The starting design is an antibody Fv modelled against XtrA, a protein of the phage-like element PBSX from Bacillus subtilis.

Target sequence: MIHPKKLLHIDSVTLKSQLEDGKIRVIIVDGIKQEAWITEAPEHGKTLVETRKGDLARVEFEIGYKLN

Starting design: VH: EVQLLESGGGLVQPGGSLRLSCAASGFTFSSYSMSWVRQAPGKGLEWVSSISGSGGNTYYADSVKGRFTISRDNSKNTLYLQMNSLRAEDTAVYYCARSTDKIEFSLGGFDVWGQGTTVTVSS VL: QAVLTQPASLSASPGASASLTCTLRSGINVGDVAIYWYQQKPGSPPQYLLRYLSDSLKQQGSGVPSRFSGSKDASANAGILLISGLQSEDEADYYCMISLVFSQVFGGGTKLTVL

Here is the predicted structure of the unmutated complex.
């Protein structure tokens, strides 16, 4: 599922375990709130990170399919 | 051989300042995050501060935030800790430690430690 | 509540095994974090022993004997350092540690006595 999930840590071994999942992951590190988030990129599309007044606001996805 | 050698410890009065140094050798210093970890007499280990390999990211324990400043000079293979507004509870052996991780904002564990330098804050 | 809790002391006999626990507070699932372990002998700096996230993602420190191993007890929400075949030189303080996003936290340490 493509719900952003809060990370408690981003050490190298944890990141390695995410890469070995066979999925493309996007990690957002918020130095203002001292938080990190991980989400799975869609198979086809774009992952969008929206900020407002310098704060992290939301993560959006643009997903498209070719029509035969 | 990888080596870390701390210096700059000493006796200082409350409210005073000290600057600790850690000379690194035997590895590509700029590739590693570096940390300061302290140990008060008879007490456990306490993480103090970390700095990324580039120096672009710094991290501080709440107990020292605003008083201590970590920095590094990659051209001299040296890590620093500027300690201001020192208090009696800052009395400890201060260790320089190398991170297990090379990723810019990953901290990881500590695979190499120096011998420590002693800071005593006392009237 | 402390982030990591270790028993203050533990005793075991030469040749036996010692199981040192590192319990995470509620809100941090032990399955989600790598546990780092360090040994410290009197008058010496700490030495890195190992890290354990899972059986497939673990690392022994350089020169650390294989009789030191890591594991986890999910029901207790704890990391475990197992020392088998205890020797007198294993008498030391042992610390666990985890790395959070912008900070690192040590447990209070366990003094292991080999009698």

Numbering is sequential along each chain. Binder residues carry VH or VL, and untagged residues are the target's. Every structure and outcome here is computed, and none has been checked by experiment.

The Fv sits on the target's L8–D11 loop and the helix that follows. In CDR-H3, VH D101 and VH S106 hydrogen-bond to S12, while VH F105 rests on strand residue V29. In CDR-L3, VL V101 pairs backbones with L8, and VL F102 lies against V29 and Q34. In CDR-L1, VL V33 meets H9 and VL Y36 hydrogen-bonds to D11. VL R51, VL L53 and VL L57 gather around helical V13.

Each round is compared with the incumbent, the best design so far, and its substitutions are kept only if it does better.

## Round 1: VL 27

Does VL G27V improve binding?

Prediction: No, binding is about the same.

VL G27, in CDR-L1, only grazes L8. The valine variant cannot be placed reliably, so contacts do not explain the tie.

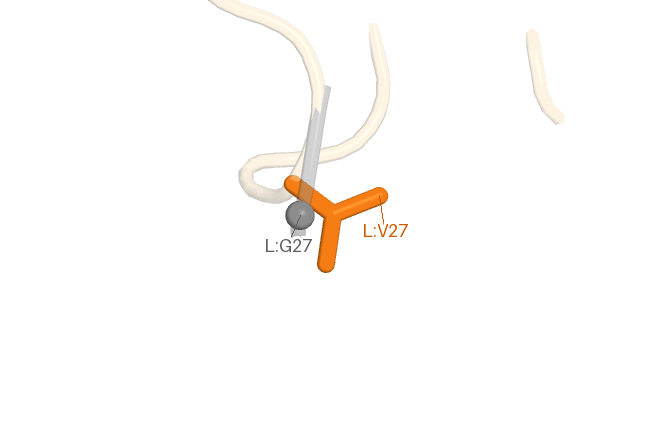
VL G27V, with no target residue near enough to draw; close-ups show old side chains in gray, new ones in orange and target residues in blue. In every panel, a dashed line is a polar contact in that particular model; the text goes by what most predictions agree on, which may be fewer bonds.

## Round 2: VL 99 and 101

Would VL S99T + VL V101G hurt the binder's grip?

Prediction: No, it would improve it greatly, and this becomes the incumbent.

Where serine only brushed the target loop, VL T99 makes a backbone hydrogen bond to H9 and both bonds to and presses against D11. VL G101 gives up valine's packing on L8 and I10 but keeps the backbone bond to L8. VH F105 gains L15, although VH S106 loses its bonds to the target backbone. CDR-L3 may now fit the loop more closely, but neither substitution can be credited alone.

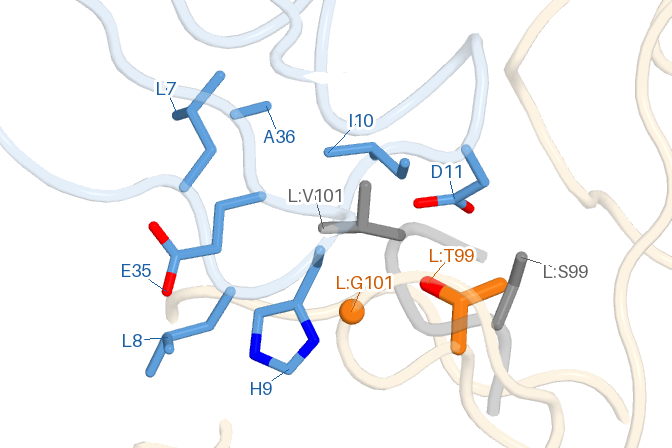
VL S99T + VL V101G beside target L7–D11, E35 and A36.

## Round 3: VH 106 and VL 102

Can we order VH S106M + VL F102Q without worrying about losing binding?

Prediction: No, binding likely drops sharply.

In the incumbent, VH S106 touches D11 and VL F102 covers I10, V29, Q34 and E35. The variant has no dependable pose. Losing the aromatic cover or crowding the loop with methionine could each be responsible.

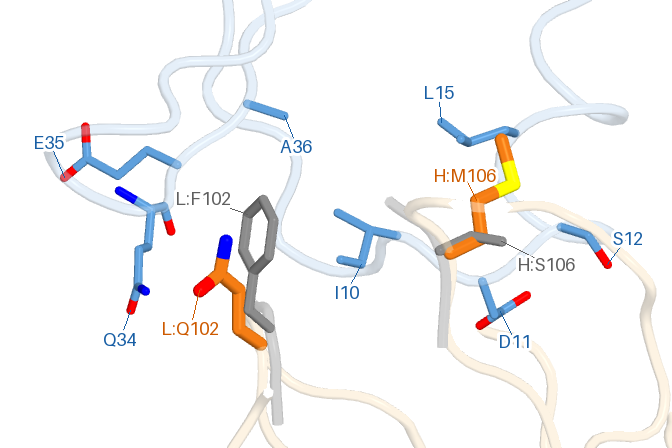
VH S106M + VL F102Q with target I10–S12, L15 and Q34–A36.

## Round 4: VL 28, 53 and 101

True or false: would VL I28F + VL L53Y + VL G101V favor binding?

Prediction: False; binding would be essentially unaffected.

VL F28 settles against H9, VL Y53 extends along the helix to hydrogen-bond with S17, and VL V101 touches L8, E35 and A36. However, VH F105 loses L15, VL F102 loses I10, and VH D101 sits near the like-charged D11. The gains and losses may cancel.

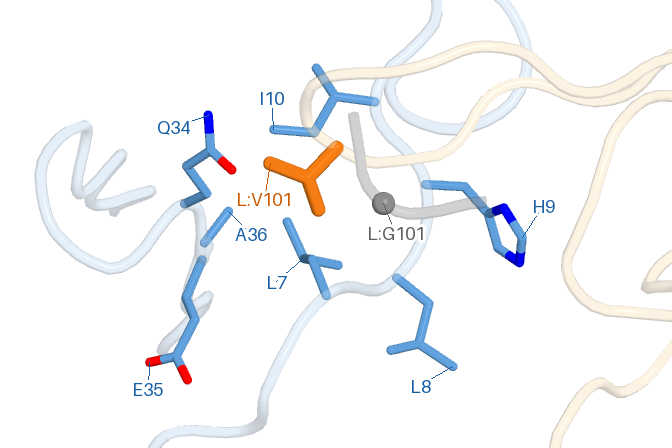
VL G101V among target L7–I10 and Q34–A36.

## Round 5: VH 105

How does VH F105V alter the interaction?

Prediction: The interaction is diminished.

The phenylalanine spans I10, L15 and V29, joining hydrophobic residues from loop, helix and strand. Valine reaches only V29. This patch apparently needs reach as well as a nonpolar side chain.

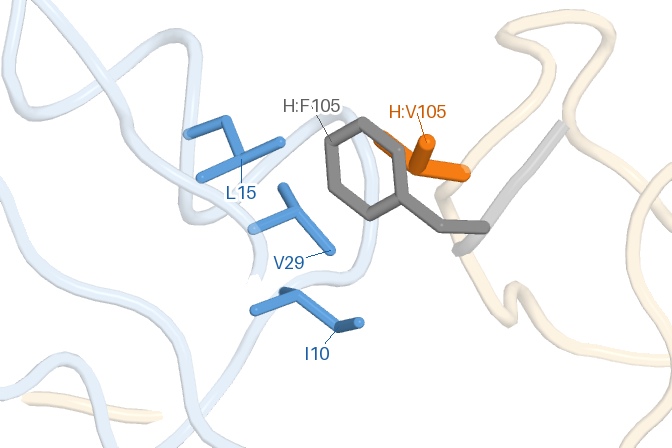
VH F105V with target I10, L15 and V29.

## Round 6: VL 28, 33 and 55

What consequence does VL I28F + VL V33F + VL D55E have for binding?

Prediction: Binding becomes slightly stronger, and all three carry forward.

VL F33 covers both L8 and H9, where valine met only H9. Neither VL F28 nor VL E55 holds a steady contact in this model. Elsewhere, VH Y59 gains I10 and VH F105 gains I27, while VH D101 loses its bond to the S12 backbone. The broader ring at VL 33 is a plausible contributor, though this round does not isolate it.

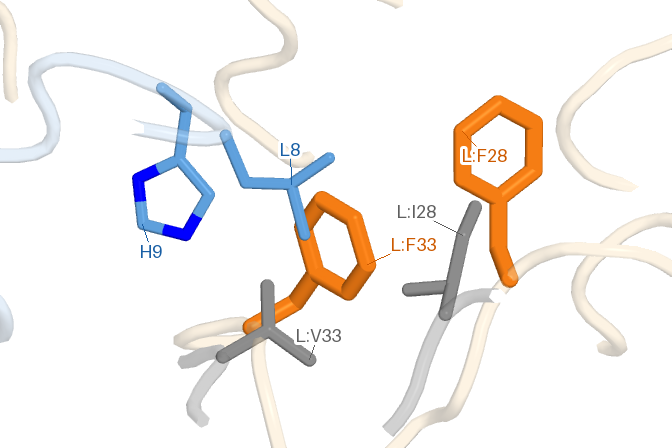
VL I28F + VL V33F beside target L8 and H9.

## Round 7: VH 101

Does VH D101S represent an improvement in binding?

Prediction: Yes, an improvement, and it joins the incumbent.

Aspartate hydrogen-bonds to S12, which serine scarcely reaches, and VL T99 now packs against H9. Why might giving up a bond help? Aspartate is costly to take out of water, and it approached the acidic D11 in round 4. Removing that charge may be worth more than the bond.

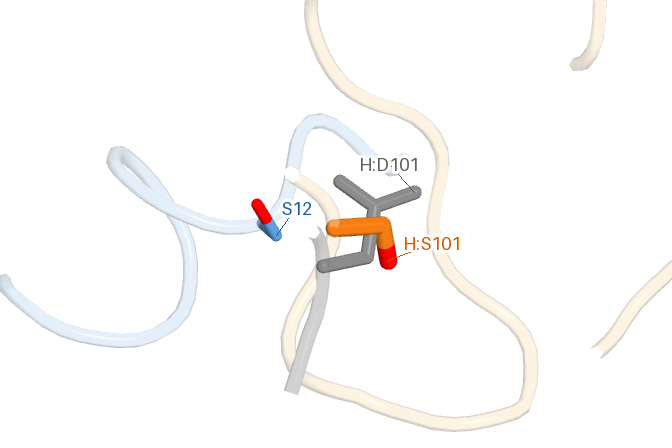
VH D101S next to target S12.

## Round 8: VH 106

Would VH S106A loosen the binder's hold?

Prediction: No, binding should hold steady.

Alanine rests against S12 just as serine does. The hydroxyl makes no hydrogen bond to the target in the incumbent, so it seems dispensable when the replacement stays small.

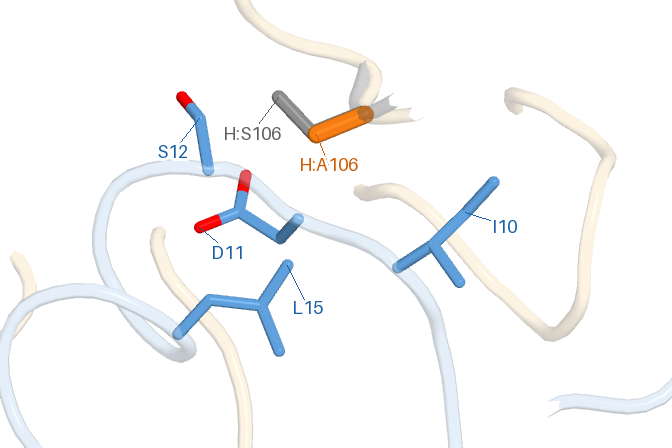
VH S106A with target I10, D11, S12 and L15.

## Round 9: VL 101

Can we order VL G101M without risking binding?

Prediction: No, binding likely drops.

VL G101 now pairs its backbone with both L8 and I10. Methionine touches L7, H9, I10, E35 and A36, but both backbone bonds disappear. The long side chain probably pushes the two backbones apart, and its added packing does not appear to compensate.

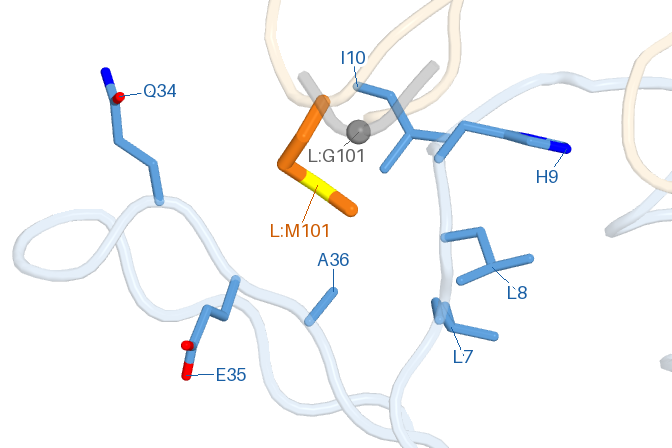
VL G101M among target L7–I10 and Q34–A36.

## Round 10: VH 105 and 107, VL 53

True or false: would VH F105V + VH L107F + VL L53A favor binding?

Prediction: False; it would strongly disfavor binding.

In the incumbent, VH F105 spans I10, L15, I27 and V29, VH L107 pairs backbones with I10 and S12, and VL L53 touches V13. No reliable pose emerges for the variant. VH F105V was already unfavorable alone, and the other two may add to the cost.

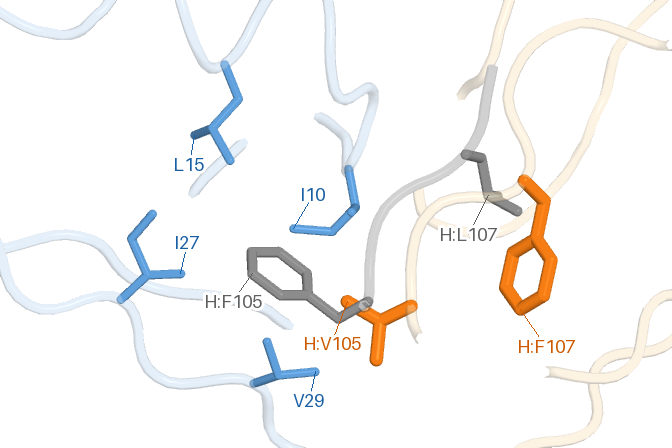
VH F105V + VH L107F with target I10, L15, I27 and V29.

## Round 11: VH 105 and VL 101

How does VH F105D + VL G101L change the interaction?

Prediction: The interaction is greatly diminished.

The new pose is too uncertain to read, so we reason from the old one. Aspartate would bring a charge into the hydrophobic patch around L15 and V29, while leucine might disrupt backbone pairing with L8 and I10, as methionine did.

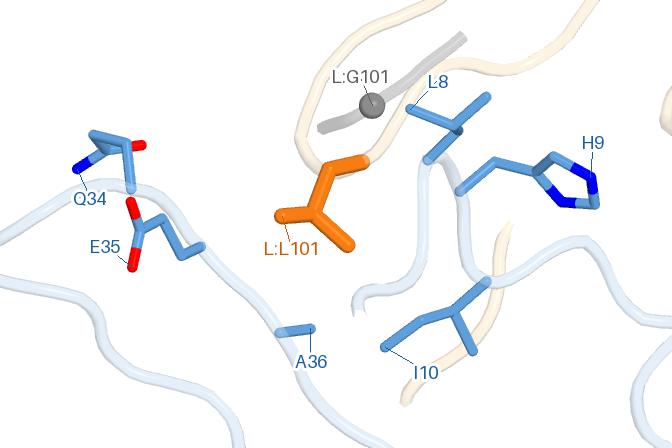
VL G101L with target L8–I10 and Q34–A36.

## Round 12: VH 101 and VL 99

What does VH S101T + VL T99Q do to binding?

Prediction: Binding becomes much weaker.

VL T99 nestles against H9, I10 and D11, whereas VH S101 only skims S12. Glutamine may be too long for that snug site, but the variant has no trustworthy pose and the VH substitution could share the blame.

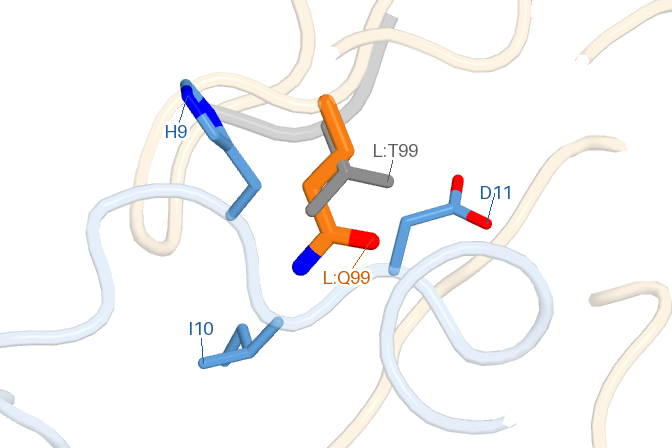
VL T99Q beside target H9, I10 and D11.

## Round 13: VH 101, VL 100 and 102

Is VH S101T + VL L100W + VL F102S an improvement in binding?

Prediction: No, a large regression.

The new contacts cannot be assigned with confidence. Serine removes the VL F102 ring that covers I10, V29 and Q34–A36, a likely cost. Tryptophan also adds bulk where VL L100 meets L8, and VH S101T remains a suspect.

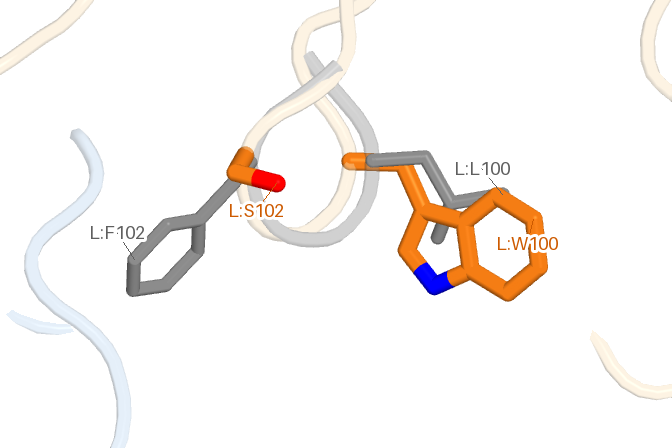
VL L100W + VL F102S, with the old binder laid onto the new pose and no target residue near enough to draw.

## Round 14: VH 107 and VL 100

Would VH L107H + VL L100M hurt the binder's grip?

Prediction: No, binding should stay about level.

VH H107 keeps leucine's backbone bonds to I10 and S12 and still leans on I10. VL M100 makes only glancing contact with L8 and H9. VH 107 seems to work largely through its backbone, which would explain why so different a side chain is tolerated.

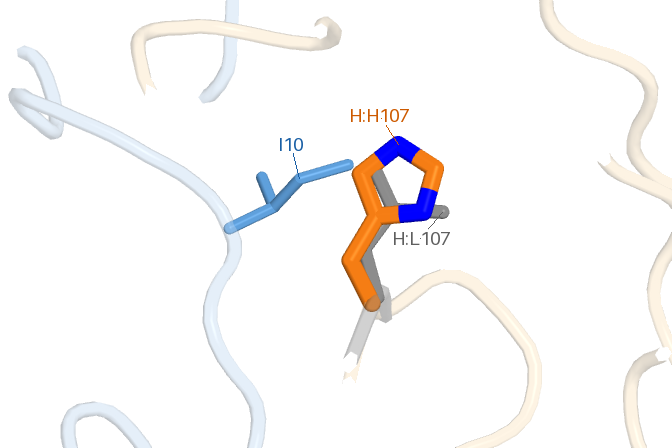
VH L107H next to target I10.

## Round 15: VL 36, 51 and 102

Can we order VL Y36F + VL R51I + VL F102H and expect to keep binding?

Prediction: No, binding likely falls steeply.

VL Y36F removes the hydroxyl that bonds to D11, VL R51I changes a framework contact with V13, and VL F102H offers a more polar ring to I10 and V29. With no convincing pose for the variant, we cannot divide the loss among them.

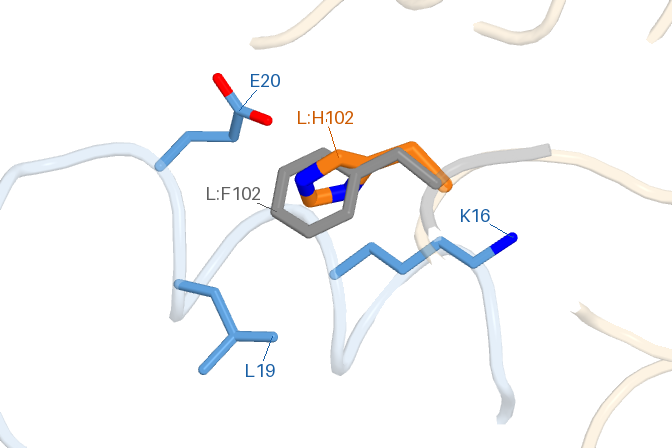
VL F102H with target K16, L19 and E20, the old binder laid onto the new pose.

## Round 16: VH 59 and VL 51

True or false: would VH Y59I + VL R51V favor binding?

Prediction: False; it would disfavor binding.

VH Y59, in CDR-H2, lies against I10, but isoleucine hardly reaches it, and VH F105 loses I10 too. VL V51 keeps the contact with V13. Thinner coverage of I10 is a reasonable explanation, although neither substitution is tested alone.

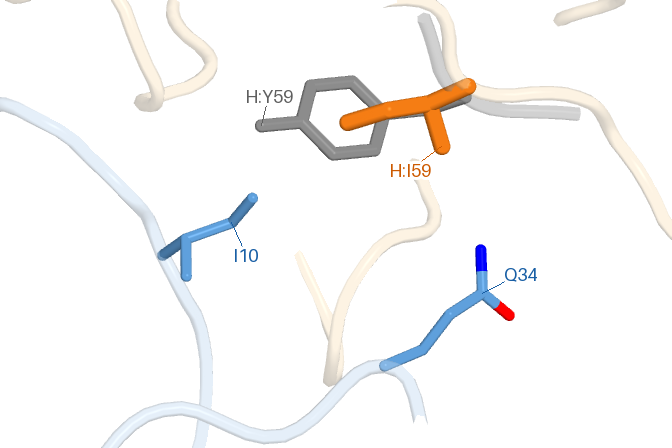
VH Y59I with target I10 and Q34.

## Round 17: VL 33

How does VL F33S alter the interaction?

Prediction: The interaction is diminished.

Serine hydrogen-bonds to H9 but gives up the ring's packing across L8 and H9, and neighboring VL D32 also loses L8. This end of the loop appears to reward broad contact more than a small polar partner.

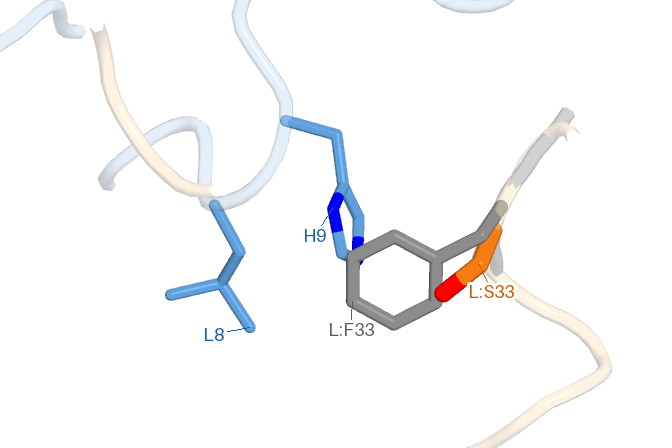
VL F33S beside target L8 and H9.

## Round 18: VL 51 and 100

What consequence does VL R51Y + VL L100Y have for binding?

Prediction: Essentially none; binding is unchanged.

The tyrosines take over the existing contacts, VL Y51 with V13 and VL Y100 with L8. Both positions seem to have room for a ring without any evident benefit from it.

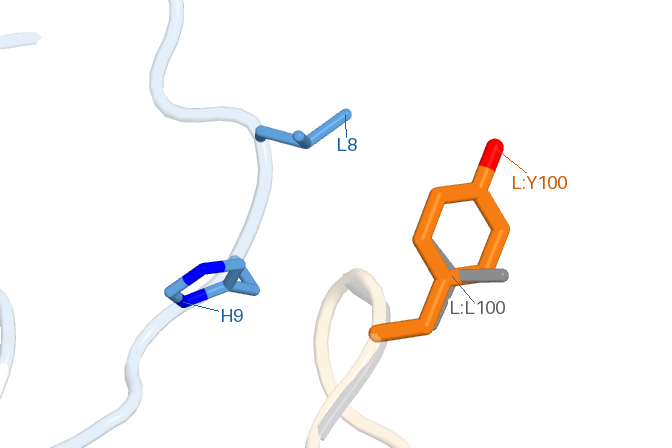
VL L100Y beside target L8 and H9.

## The final incumbent

The best design overall comes from round 7 and carries VH D101S + VL I28F + VL V33F + VL D55E + VL S99T + VL V101G. It is predicted to bind far better than the start, with moderate confidence in the modelled interface.

Final design: VH: EVQLLESGGGLVQPGGSLRLSCAASGFTFSSYSMSWVRQAPGKGLEWVSSISGSGGNTYYADSVKGRFTISRDNSKNTLYLQMNSLRAEDTAVYYCARSTSKIEFSLGGFDVWGQGTTVTVSS VL: QAVLTQPASLSASPGASASLTCTLRSGFNVGDFAIYWYQQKPGSPPQYLLRYLSESLKQQGSGVPSRFSGSKDASANAGILLISGLQSEDEADYYCMITLGFSQVFGGGTKLTVL

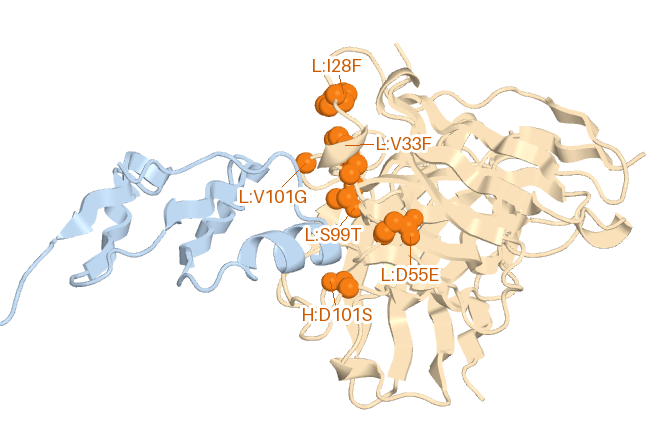
The final complex, with the target in pale blue, the binder in pale orange and side chains that differ from the start as orange spheres.

## What does XtrA want from a binder?

The predictions favor backbone pairing along the target's L8–S12 stretch, supplied by VL G101 and VH L107. At VL 101 they favor glycine, together with a compact threonine at VL 99. Valine is tolerated in one combination, but longer side chains at VL 101 are best avoided.

Around that pairing, they favor aromatic cover: VH F105 on I10, L15, I27 and V29, and VL F33 on L8 and H9. VL F102, VH Y59 and the VL Y36 bond to D11 also look worth keeping, though that evidence comes only from combined substitutions.

Near D11 and S12, the predictions favor small, neutral side chains, with serine at VH 101 and serine or alanine at VH 106. VL 51 and VL 100 allow some variety. The things to avoid are negative charge near D11, small or polar replacements for the central rings, and extra packing that costs backbone hydrogen bonds.